# Mutating a minibinder against UPF0235 protein I862_03615

The surface this binder covers is a stretch of β-strands and neighbouring loops, mixing hydrophobic and charged side chains, on UPF0235 protein I862_03615 from Alphaproteobacteria. The 67-residue minibinder meets it with two helices.

Target sequence: MPKNFLKISVKVSPQSKNDEVLEFLQDMDSRYFMRVRVKAPPQGGEANEAVIKLLSKYFDLAKSNIEIILGAASKQKVIRIVDFSDEIIVKKVQKNLFT

Starting binder: SEFEARARAIARTIYRLIRRAFRRNEGDSDDRLEHLFELNRRLERAFRAGDEAELERVEREVEAMAQ

Predicted complex (target, then binder):
């Protein structure tokens, strides 16, 4: 049983110039939203692998702790991460009025 | 304060629109999401600066996007 988990709604822009997290936001209801770009082409699994690798580095998490649970064939995905550092989440989330 | 309460209401609308854009996968959702995130950044800046006029401009743009 994991110590913690988060679901992140992720919009992916494939065929970009680099692999990069563009935005990471928490709303007032503790929902998480992320925009990413990856060099990999859309569909066929390459973009999904690039996103998992990118988030593994971004969150300092093993790839096995990152799972696409919805939208594997879509640019709009739901990704679950488990056993993450709360401190890293707080550091990476963009500041807003109420966080 | 009334200023803070107004800013909070605008933020709730922005987040609702972001959530909908992710859920519905609408046609030009990439440009819409980029604009919504930009409005959120403008909102935070206006709030921290106490800039009531900019807050009102952000509010009008958000309301237009909610139509």
């Amino acid at each position: 049983m994991p110590k913690n988990f988060l679901k992140i709604s992720v919009k992916v822009s494939p065929q970009s110039k680099n692999d990069e997290v563009l935005e990471f936001l928490q709303d007032m209801d503790s929902r998480y939203f992320m925009r990413v770009r990856v060099k990999a082409p859309p569909q066929g699994g390459e973009a999904n692998e690039a996103v998992i690798k990118l988030l593994s580095k971004y969150f300092d998490l093993a790839k096995s702790n990152i799972e696409i649970i919805l939208g594997a064939a879509s640019k709009q995905k739901v990704i679950r991460i488990v056993d993450f550092s709360d401190e890293i989440i707080v550091k990476k989330v963009q500041k807003n009025l109420f966080t | 304060s009334e200023f803070e309460a107004r800013a909070r209401a605008i933020a709730r609308t922005i987040y609702r629109l972001i959530r909908r854009a992710f859920r519905r996968n609408e046609g030009d959702s990439d440009d819409r999401l980029e604009h919504l995130f930009e409005l959120n950044r403008r909102l935070e800046r206006a709030f921290r600066a106490g800039d009531e006029a900019e807050l009102e401009r952000v509010e009008r743009e958000v309301e237009a996007m909610a139509q």

All structures here are predicted, and every binding outcome is computed from their interfaces, not measured. Each trial mutates the incumbent, the best design so far.

## Y15K+F37M+N40T

Does Y15K+F37M+N40T show enhanced predicted affinity over the starting design?

Result: No, greatly diminished. In the incumbent, first-helix Tyr15 lies against target Leu25, Asp27 and Met28. On the second helix, Phe37 covers target Glu23, Leu25 and Arg35, while Asn40 grazes Leu25. The variant cannot be placed reliably, perhaps because two aromatic rings go at once.

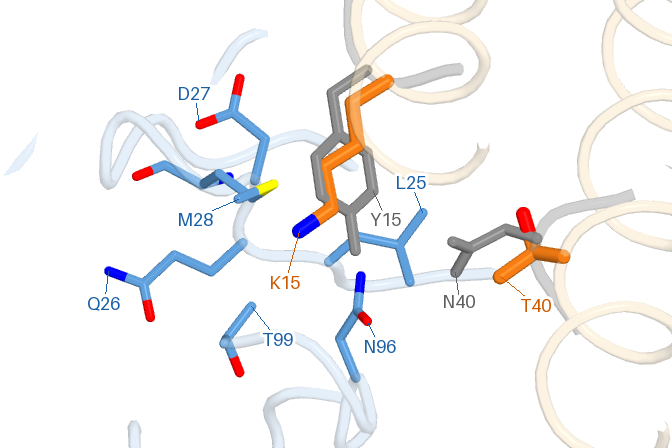
Y15K and N40T near target Leu25, Asp27 and Met28, with old side chains gray, new ones orange and target residues blue. These views use one predicted model apiece and draw its polar contacts as dashes; some don't hold up in repeat predictions, and the text doesn't count them.

## F37Y+E44N

Does F37Y+E44N make the binder stickier in the prediction?

Result: No, far less sticky. No dependable binding position emerges. Tyrosine adds a hydroxyl that may be awkward to bury near target Leu25, but second-helix Glu44, which skims target Lys95, Asn96 and Leu97, changes too.

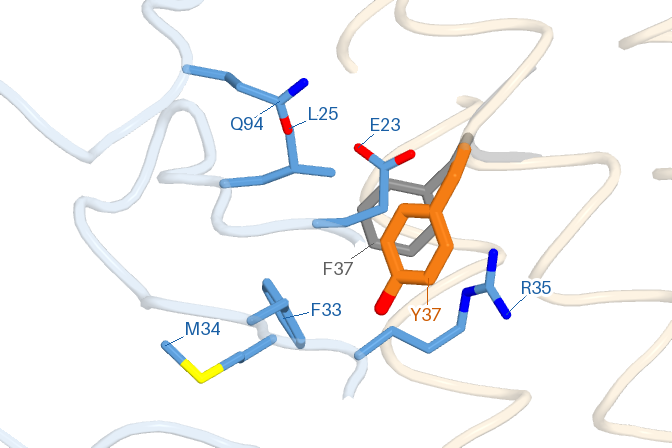
F37Y beside target Glu23, Leu25 and Arg35.

## I18Y+R23M

Is I18Y+R23M neutral for predicted binding?

Result: No, it is strongly detrimental. On the first helix, Ile18 rests on target Phe33 and Arg23 only brushes target Gln76. The variant's placement is uncertain; tyrosine may be too bulky, though it is not tested alone.

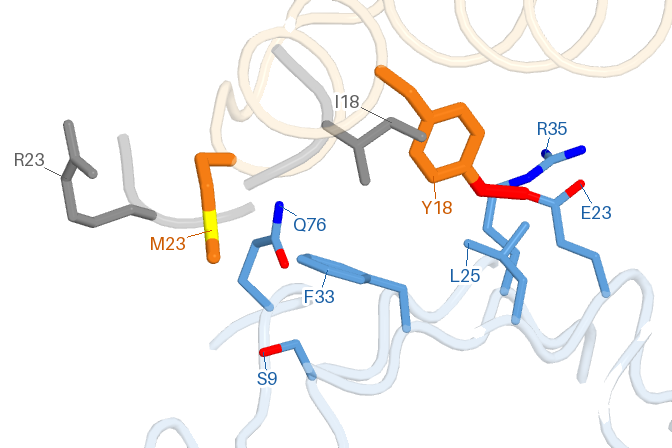
I18Y and R23M with target Phe33 and Gln76.

## F22L+N25D

Does F22L+N25D enhance predicted affinity?

Result: No, it diminishes it. First-helix Phe22 spans target Ser9, Val10, Lys11 and Phe33, while Asn25, in the binder's loop, hardly reaches target Ser74 and Gln76. With a smaller hydrophobe and an added charge, the modelled complex becomes unreliable.

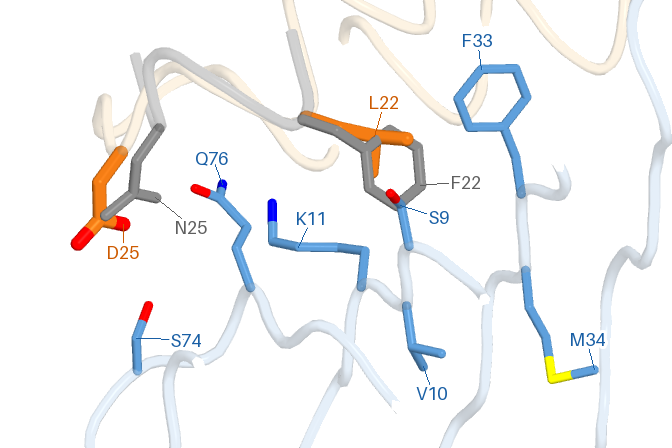
F22L and N25D near target Ser9, Lys11, Phe33 and Ser74.

## I18M+E44K

Is the binder predicted to be stickier with I18M+E44K?

Result: Yes, stickier. Met18 keeps the contact with target Phe33, and Lys44 settles against target Leu97, which glutamate only skimmed. Binder Tyr15 and Phe22 also reach target Phe33 and Gln76, respectively, and binder Asn25 hydrogen-bonds to target Ser74. Methionine's flexibility or lysine's longer hydrocarbon stem could help. Both mutations enter the incumbent.

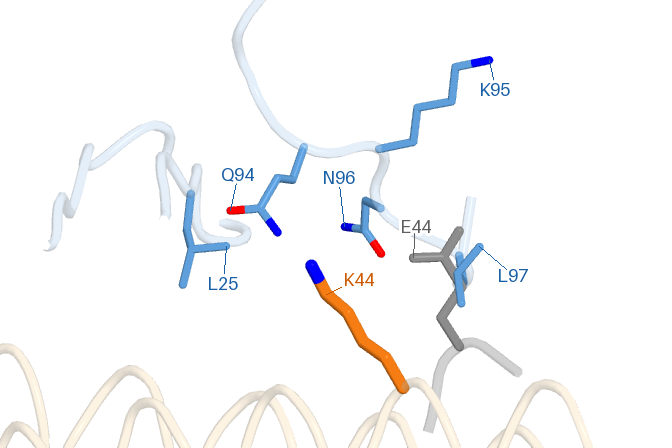
E44K beside target Lys95, Asn96 and Leu97.

## Y15F

Is Y15F a neutral change in the model?

Result: No, it is beneficial, and is carried forward. Phe15 touches the same target residues as tyrosine: Leu25, Asp27 and Phe33. The contacts do not explain the gain, though dropping the hydroxyl may make the ring easier to bury.

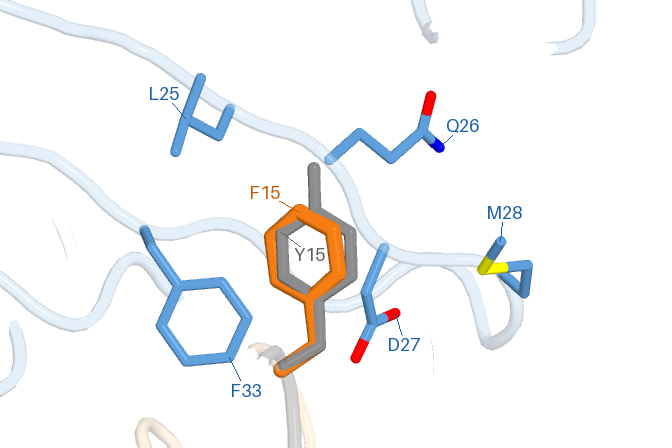
Y15F against target Leu25, Asp27 and Phe33.

## M18S

Does M18S show enhanced predicted affinity over the incumbent?

Result: No, sharply diminished. The variant finds no convincing position on the target. Small, polar serine presumably cannot cover target Phe33 as methionine and isoleucine do.

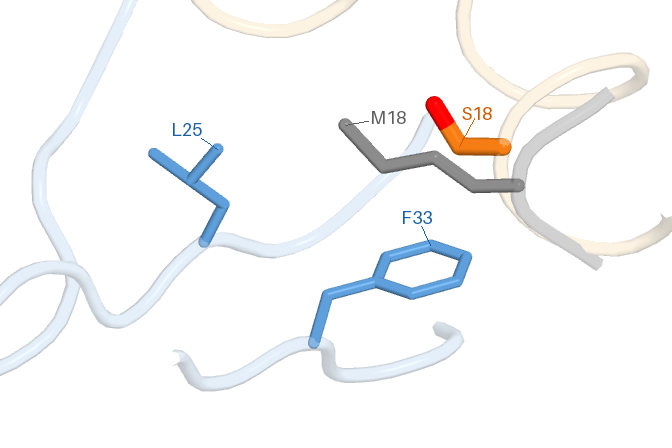
M18S near target Leu25 and Phe33.

## R8H+A11L+N40H

Does R8H+A11L+N40H make the modelled binder stickier?

Result: Yes, stickier. On the first helix, His8 retains arginine's contact with target Phe98, and Leu11 extends alanine's reach from Phe98 to target Met28 and Leu97. His40 now leans on target Leu25. Binder Glu4 and Phe47 gain target Phe98, and Phe15 gains Met28, though Phe37 loses target Phe33. Fuller hydrophobic coverage is a plausible reason, with no single mutation isolated. All three join the incumbent.

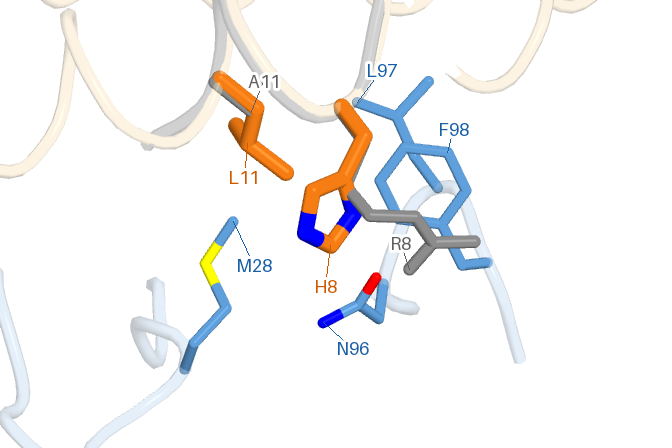
A11L and R8H beside target Met28, Leu97 and Phe98.

## R19N+E34R

Is R19N+E34R neutral as far as predicted binding goes?

Result: No, it is highly detrimental. First-helix Asn19 still touches target Arg31 and Phe33, without arginine's like-charge clash. Second-helix Arg34, however, forfeits glutamate's salt bridges to target Lys11 and Arg35. That charge reversal is the likelier cause.

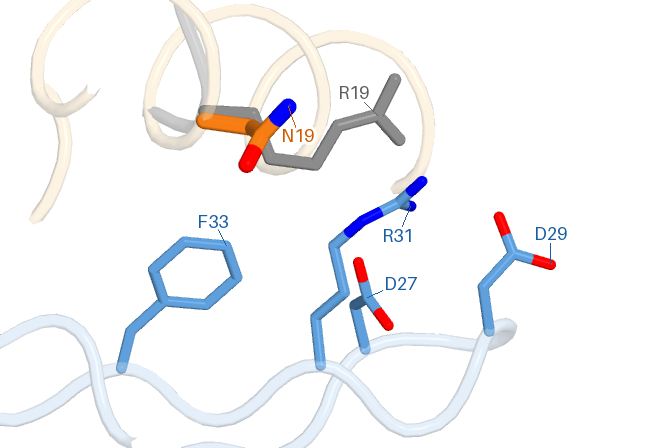
R19N near target Arg31 and Phe33.

## F22Q

Does F22Q enhance computed affinity?

Result: No, it falls steeply. Gln22 keeps target Ser9 and finds Val78, but gives up Val10, Lys11, Phe33 and Gln76. Hydrogen bonds from binder Asn25 and Asp30 to target Ser74 and Gln76 also vanish, suggesting that the ring steadies its neighbours.

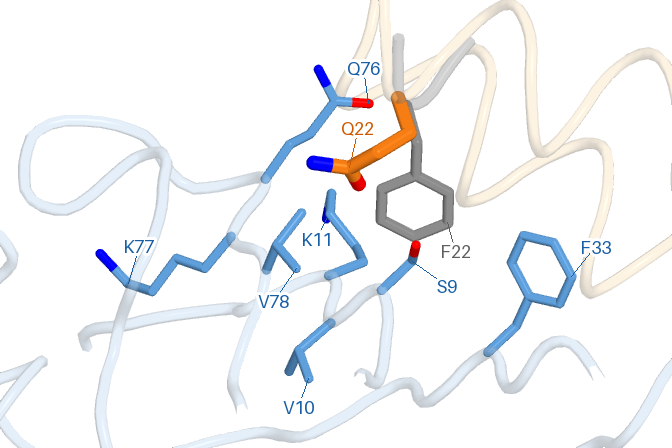
F22Q among target Ser9, Lys11, Phe33 and Val78.

## L11Q+R19D+F37N

Is L11Q+R19D+F37N expected to make the binder stickier?

Result: No, much less sticky. The prediction yields no trustworthy arrangement. Polar amides replace Leu11 and Phe37, probably weakening the hydrophobic contacts of both helices; any attraction between Asp19 and target Arg31 fails to compensate.

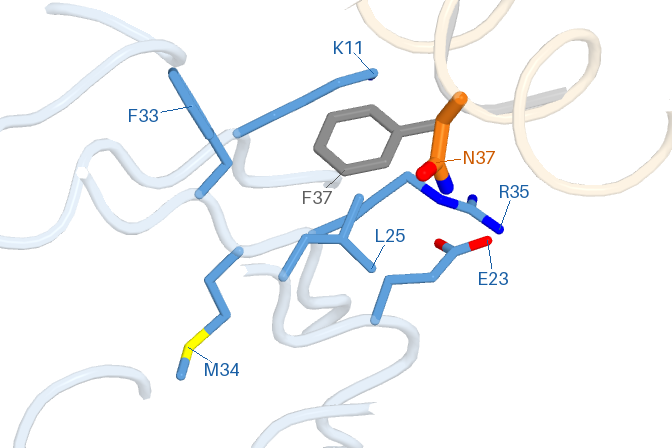
F37N near target Glu23, Leu25 and Arg35, with the variant overlaid on the earlier design's pose.

## F22E

Is F22E predicted to be neutral?

Result: No, it is severely detrimental. Like glutamine, Glu22 touches only target Ser9 and Val78, and the Asn25 and Asp30 hydrogen bonds disappear. A new backbone hydrogen bond from binder Ala21 to target Gln76 evidently cannot replace the ring.

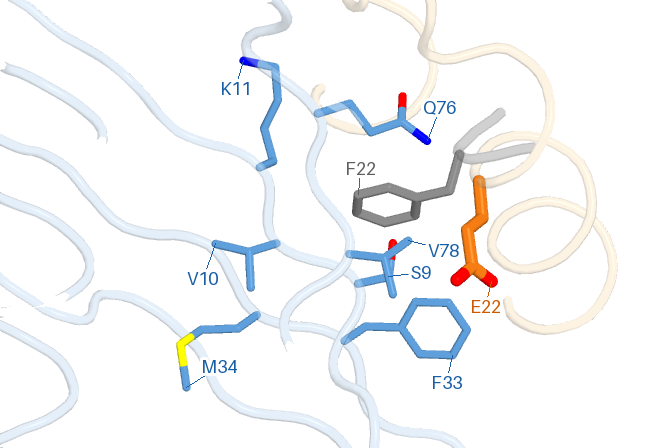
F22E among target Ser9, Phe33, Gln76 and Val78.

## E4D+R19L

Does E4D+R19L show enhanced predicted affinity?

Result: No, comparable, so the incumbent stays. Shorter Asp4, early in the first helix, nearly loses target Phe98. Leu19 keeps target Arg31 and Phe33 without the repulsion, but binder Arg23 now approaches Arg31. Either both positions are tolerant or the effects cancel.

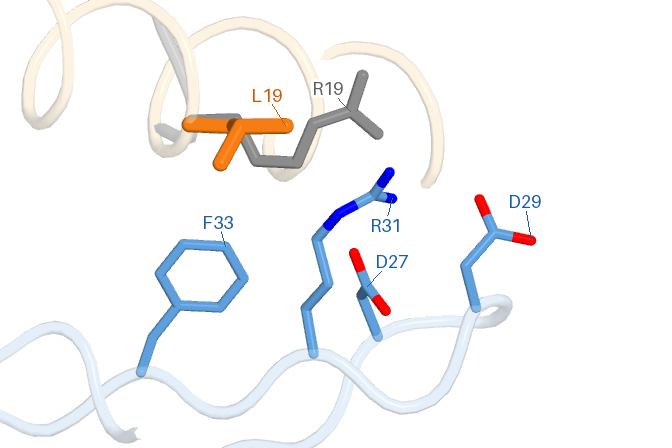
R19L beside target Arg31 and Phe33.

## F22V

Does F22V make the binder stickier in the model?

Result: No, far less sticky. Val22 holds target Ser9 and Phe33 but misses Val10, Lys11 and Gln76. Binder Asp30 loses its salt bridges to target Lys11 and Lys75 and its hydrogen bond to Gln76. Hydrophobicity without the ring's breadth seems insufficient.

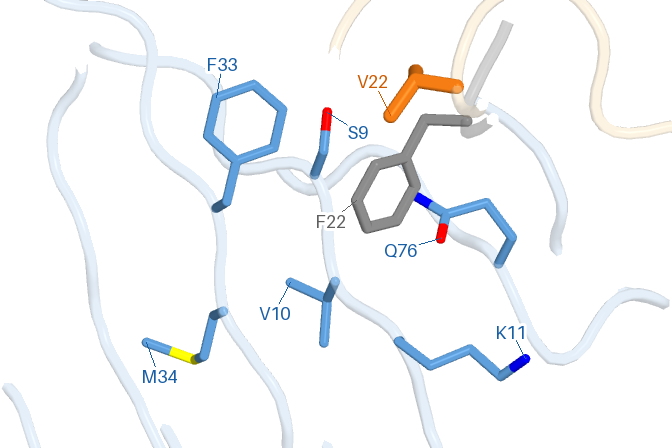
F22V near target Ser9, Lys11 and Phe33.

## F22L+H40L+R41E

Is F22L+H40L+R41E neutral for computed binding?

Result: No, it is very detrimental. The binder's location becomes doubtful. The Phe22 ring goes, leucine replaces His40 beside target Leu25, and second-helix Arg41 turns acidic, removing its salt bridge to target Glu23. Each could contribute.

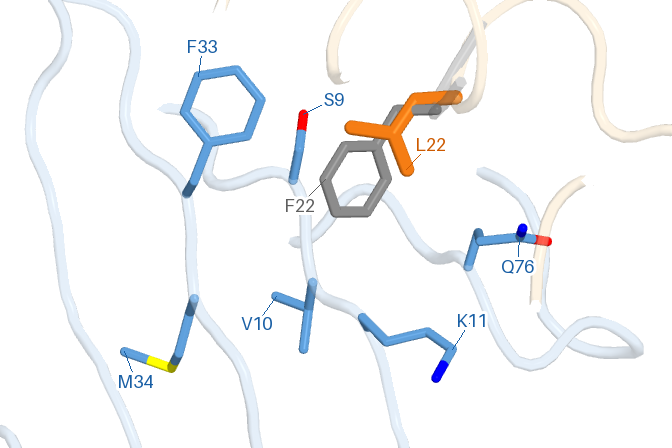
F22L among target Ser9, Val10, Lys11 and Phe33.

## N25Q+F37K+L43D

Does N25Q+F37K+L43D enhance predicted affinity?

Result: No, it drops heavily, with no reliable complex. Charges replace Phe37, which lies by positive target Lys11 and Arg35, and second-helix Leu43, which contacts hydrophobic target Leu97. Both look ill-suited, and lengthening Asn25 may disturb its hydrogen bond to target Ser74.

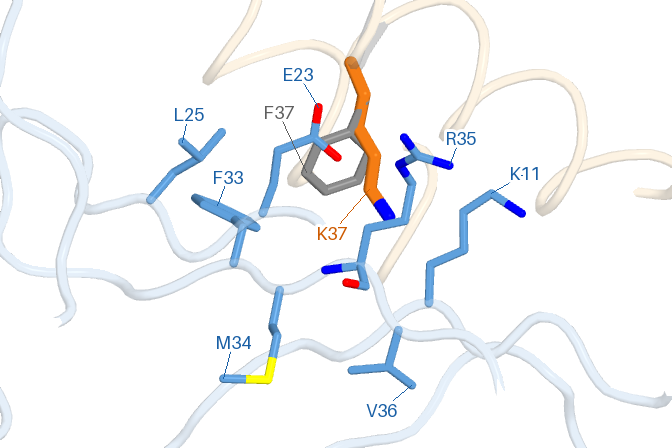
F37K near target Lys11, Leu25 and Arg35, with the variant superimposed on the earlier design's pose.

## E34T+F37L+L43E

Is the binder predicted to be stickier with E34T+F37L+L43E?

Result: No, much less sticky. The model cannot settle on a placement. Threonine cannot form Glu34's salt bridges, leucine offers less surface than Phe37, and Glu43 puts charge where leucine met target Leu97. Their effects cannot be separated.

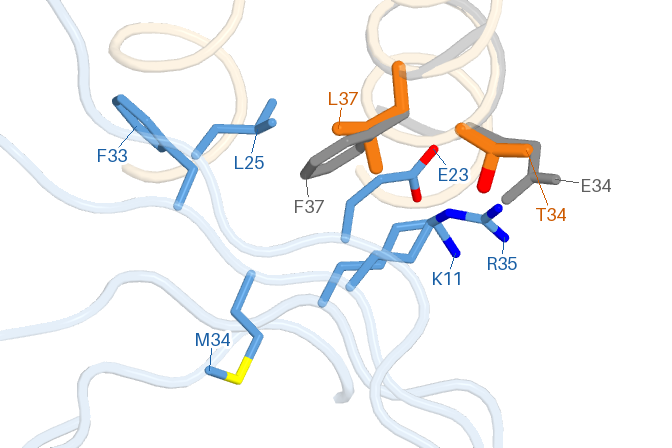
F37L and E34T near target Lys11, Leu25 and Arg35, with the variant set onto the earlier design's pose.

## L11P+R19K+E34N

Is L11P+R19K+E34N a neutral change in the prediction?

Result: No, it is strongly detrimental. Pro11 retains target Leu97 and Phe98 but loses Met28, and may distort the helix. Lys19 preserves arginine's contacts and its repulsion with target Arg31. Asn34 touches target Lys11 but forms no salt bridges.

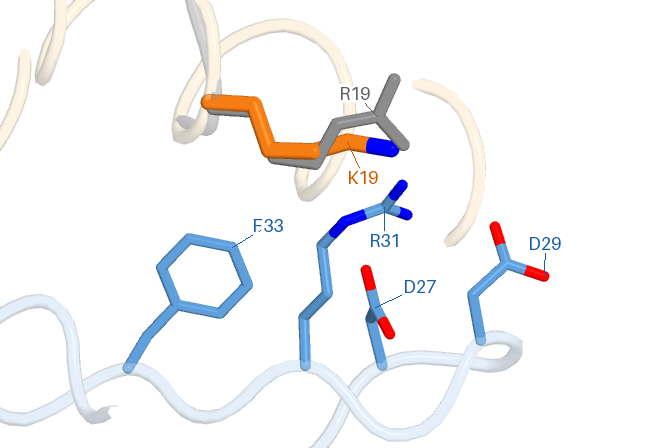
R19K beside target Arg31 and Phe33.

## F15H+E34D

Does F15H+E34D show enhanced predicted affinity over the incumbent?

Result: No, greatly diminished. His15 keeps target Asp27 but loses Leu25, Met28 and Phe33, and binder Leu11 also loses Met28. Asp34 preserves the salt bridges to target Lys11 and Arg35, so the smaller, more polar ring is the stronger suspect.

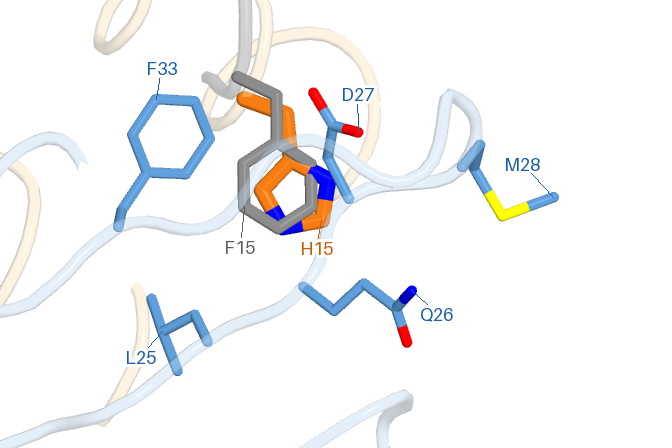
F15H near target Leu25, Asp27, Met28 and Phe33.

## The overall best design

The best design carries R8H+A11L+Y15F+I18M+N40H+E44K. It has a confidently modelled interface and is predicted to bind far better than the start.

Final binder: SEFEARAHAILRTIFRLMRRAFRRNEGDSDDRLEHLFELHRRLKRAFRAGDEAELERVEREVEAMAQ

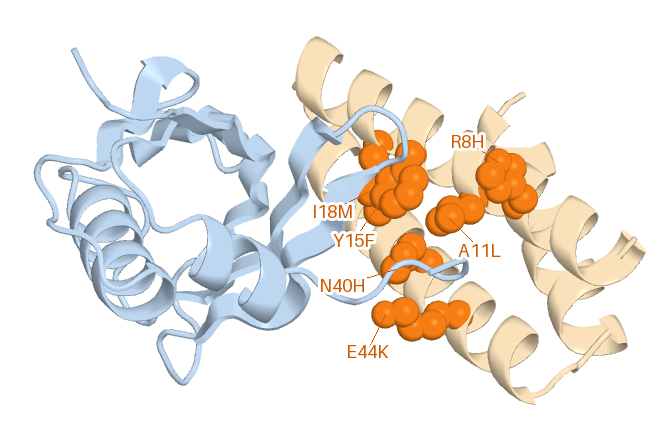
The final complex, with the target pale blue, the binder pale orange and side chains that differ from the start as orange spheres.

## What does this target want from a binder?

The predictions favor broad hydrophobic coverage. The clearest preferences are phenylalanine at binder position 22, over target Ser9 to Lys11 and Phe33; phenylalanine at 15, by target Leu25 and Phe33; and methionine or isoleucine at 18, on target Phe33.

Combined mutations also support Phe37 over the target's strands, and Leu11 and Leu43 at the loop containing target Leu97. Around these, the favored design pairs acidic binder positions 30 and 34 with target Lys11, Lys75 and Arg35, and binder Arg41 with target Glu23. Positions 4 and 19 appear more forgiving.

The predictions argue against small or polar side chains at 18 and 22 and, less directly, against replacing Phe37, putting histidine or lysine at 15, placing acids at 43 or proline at 11, and removing the negative charge at 34.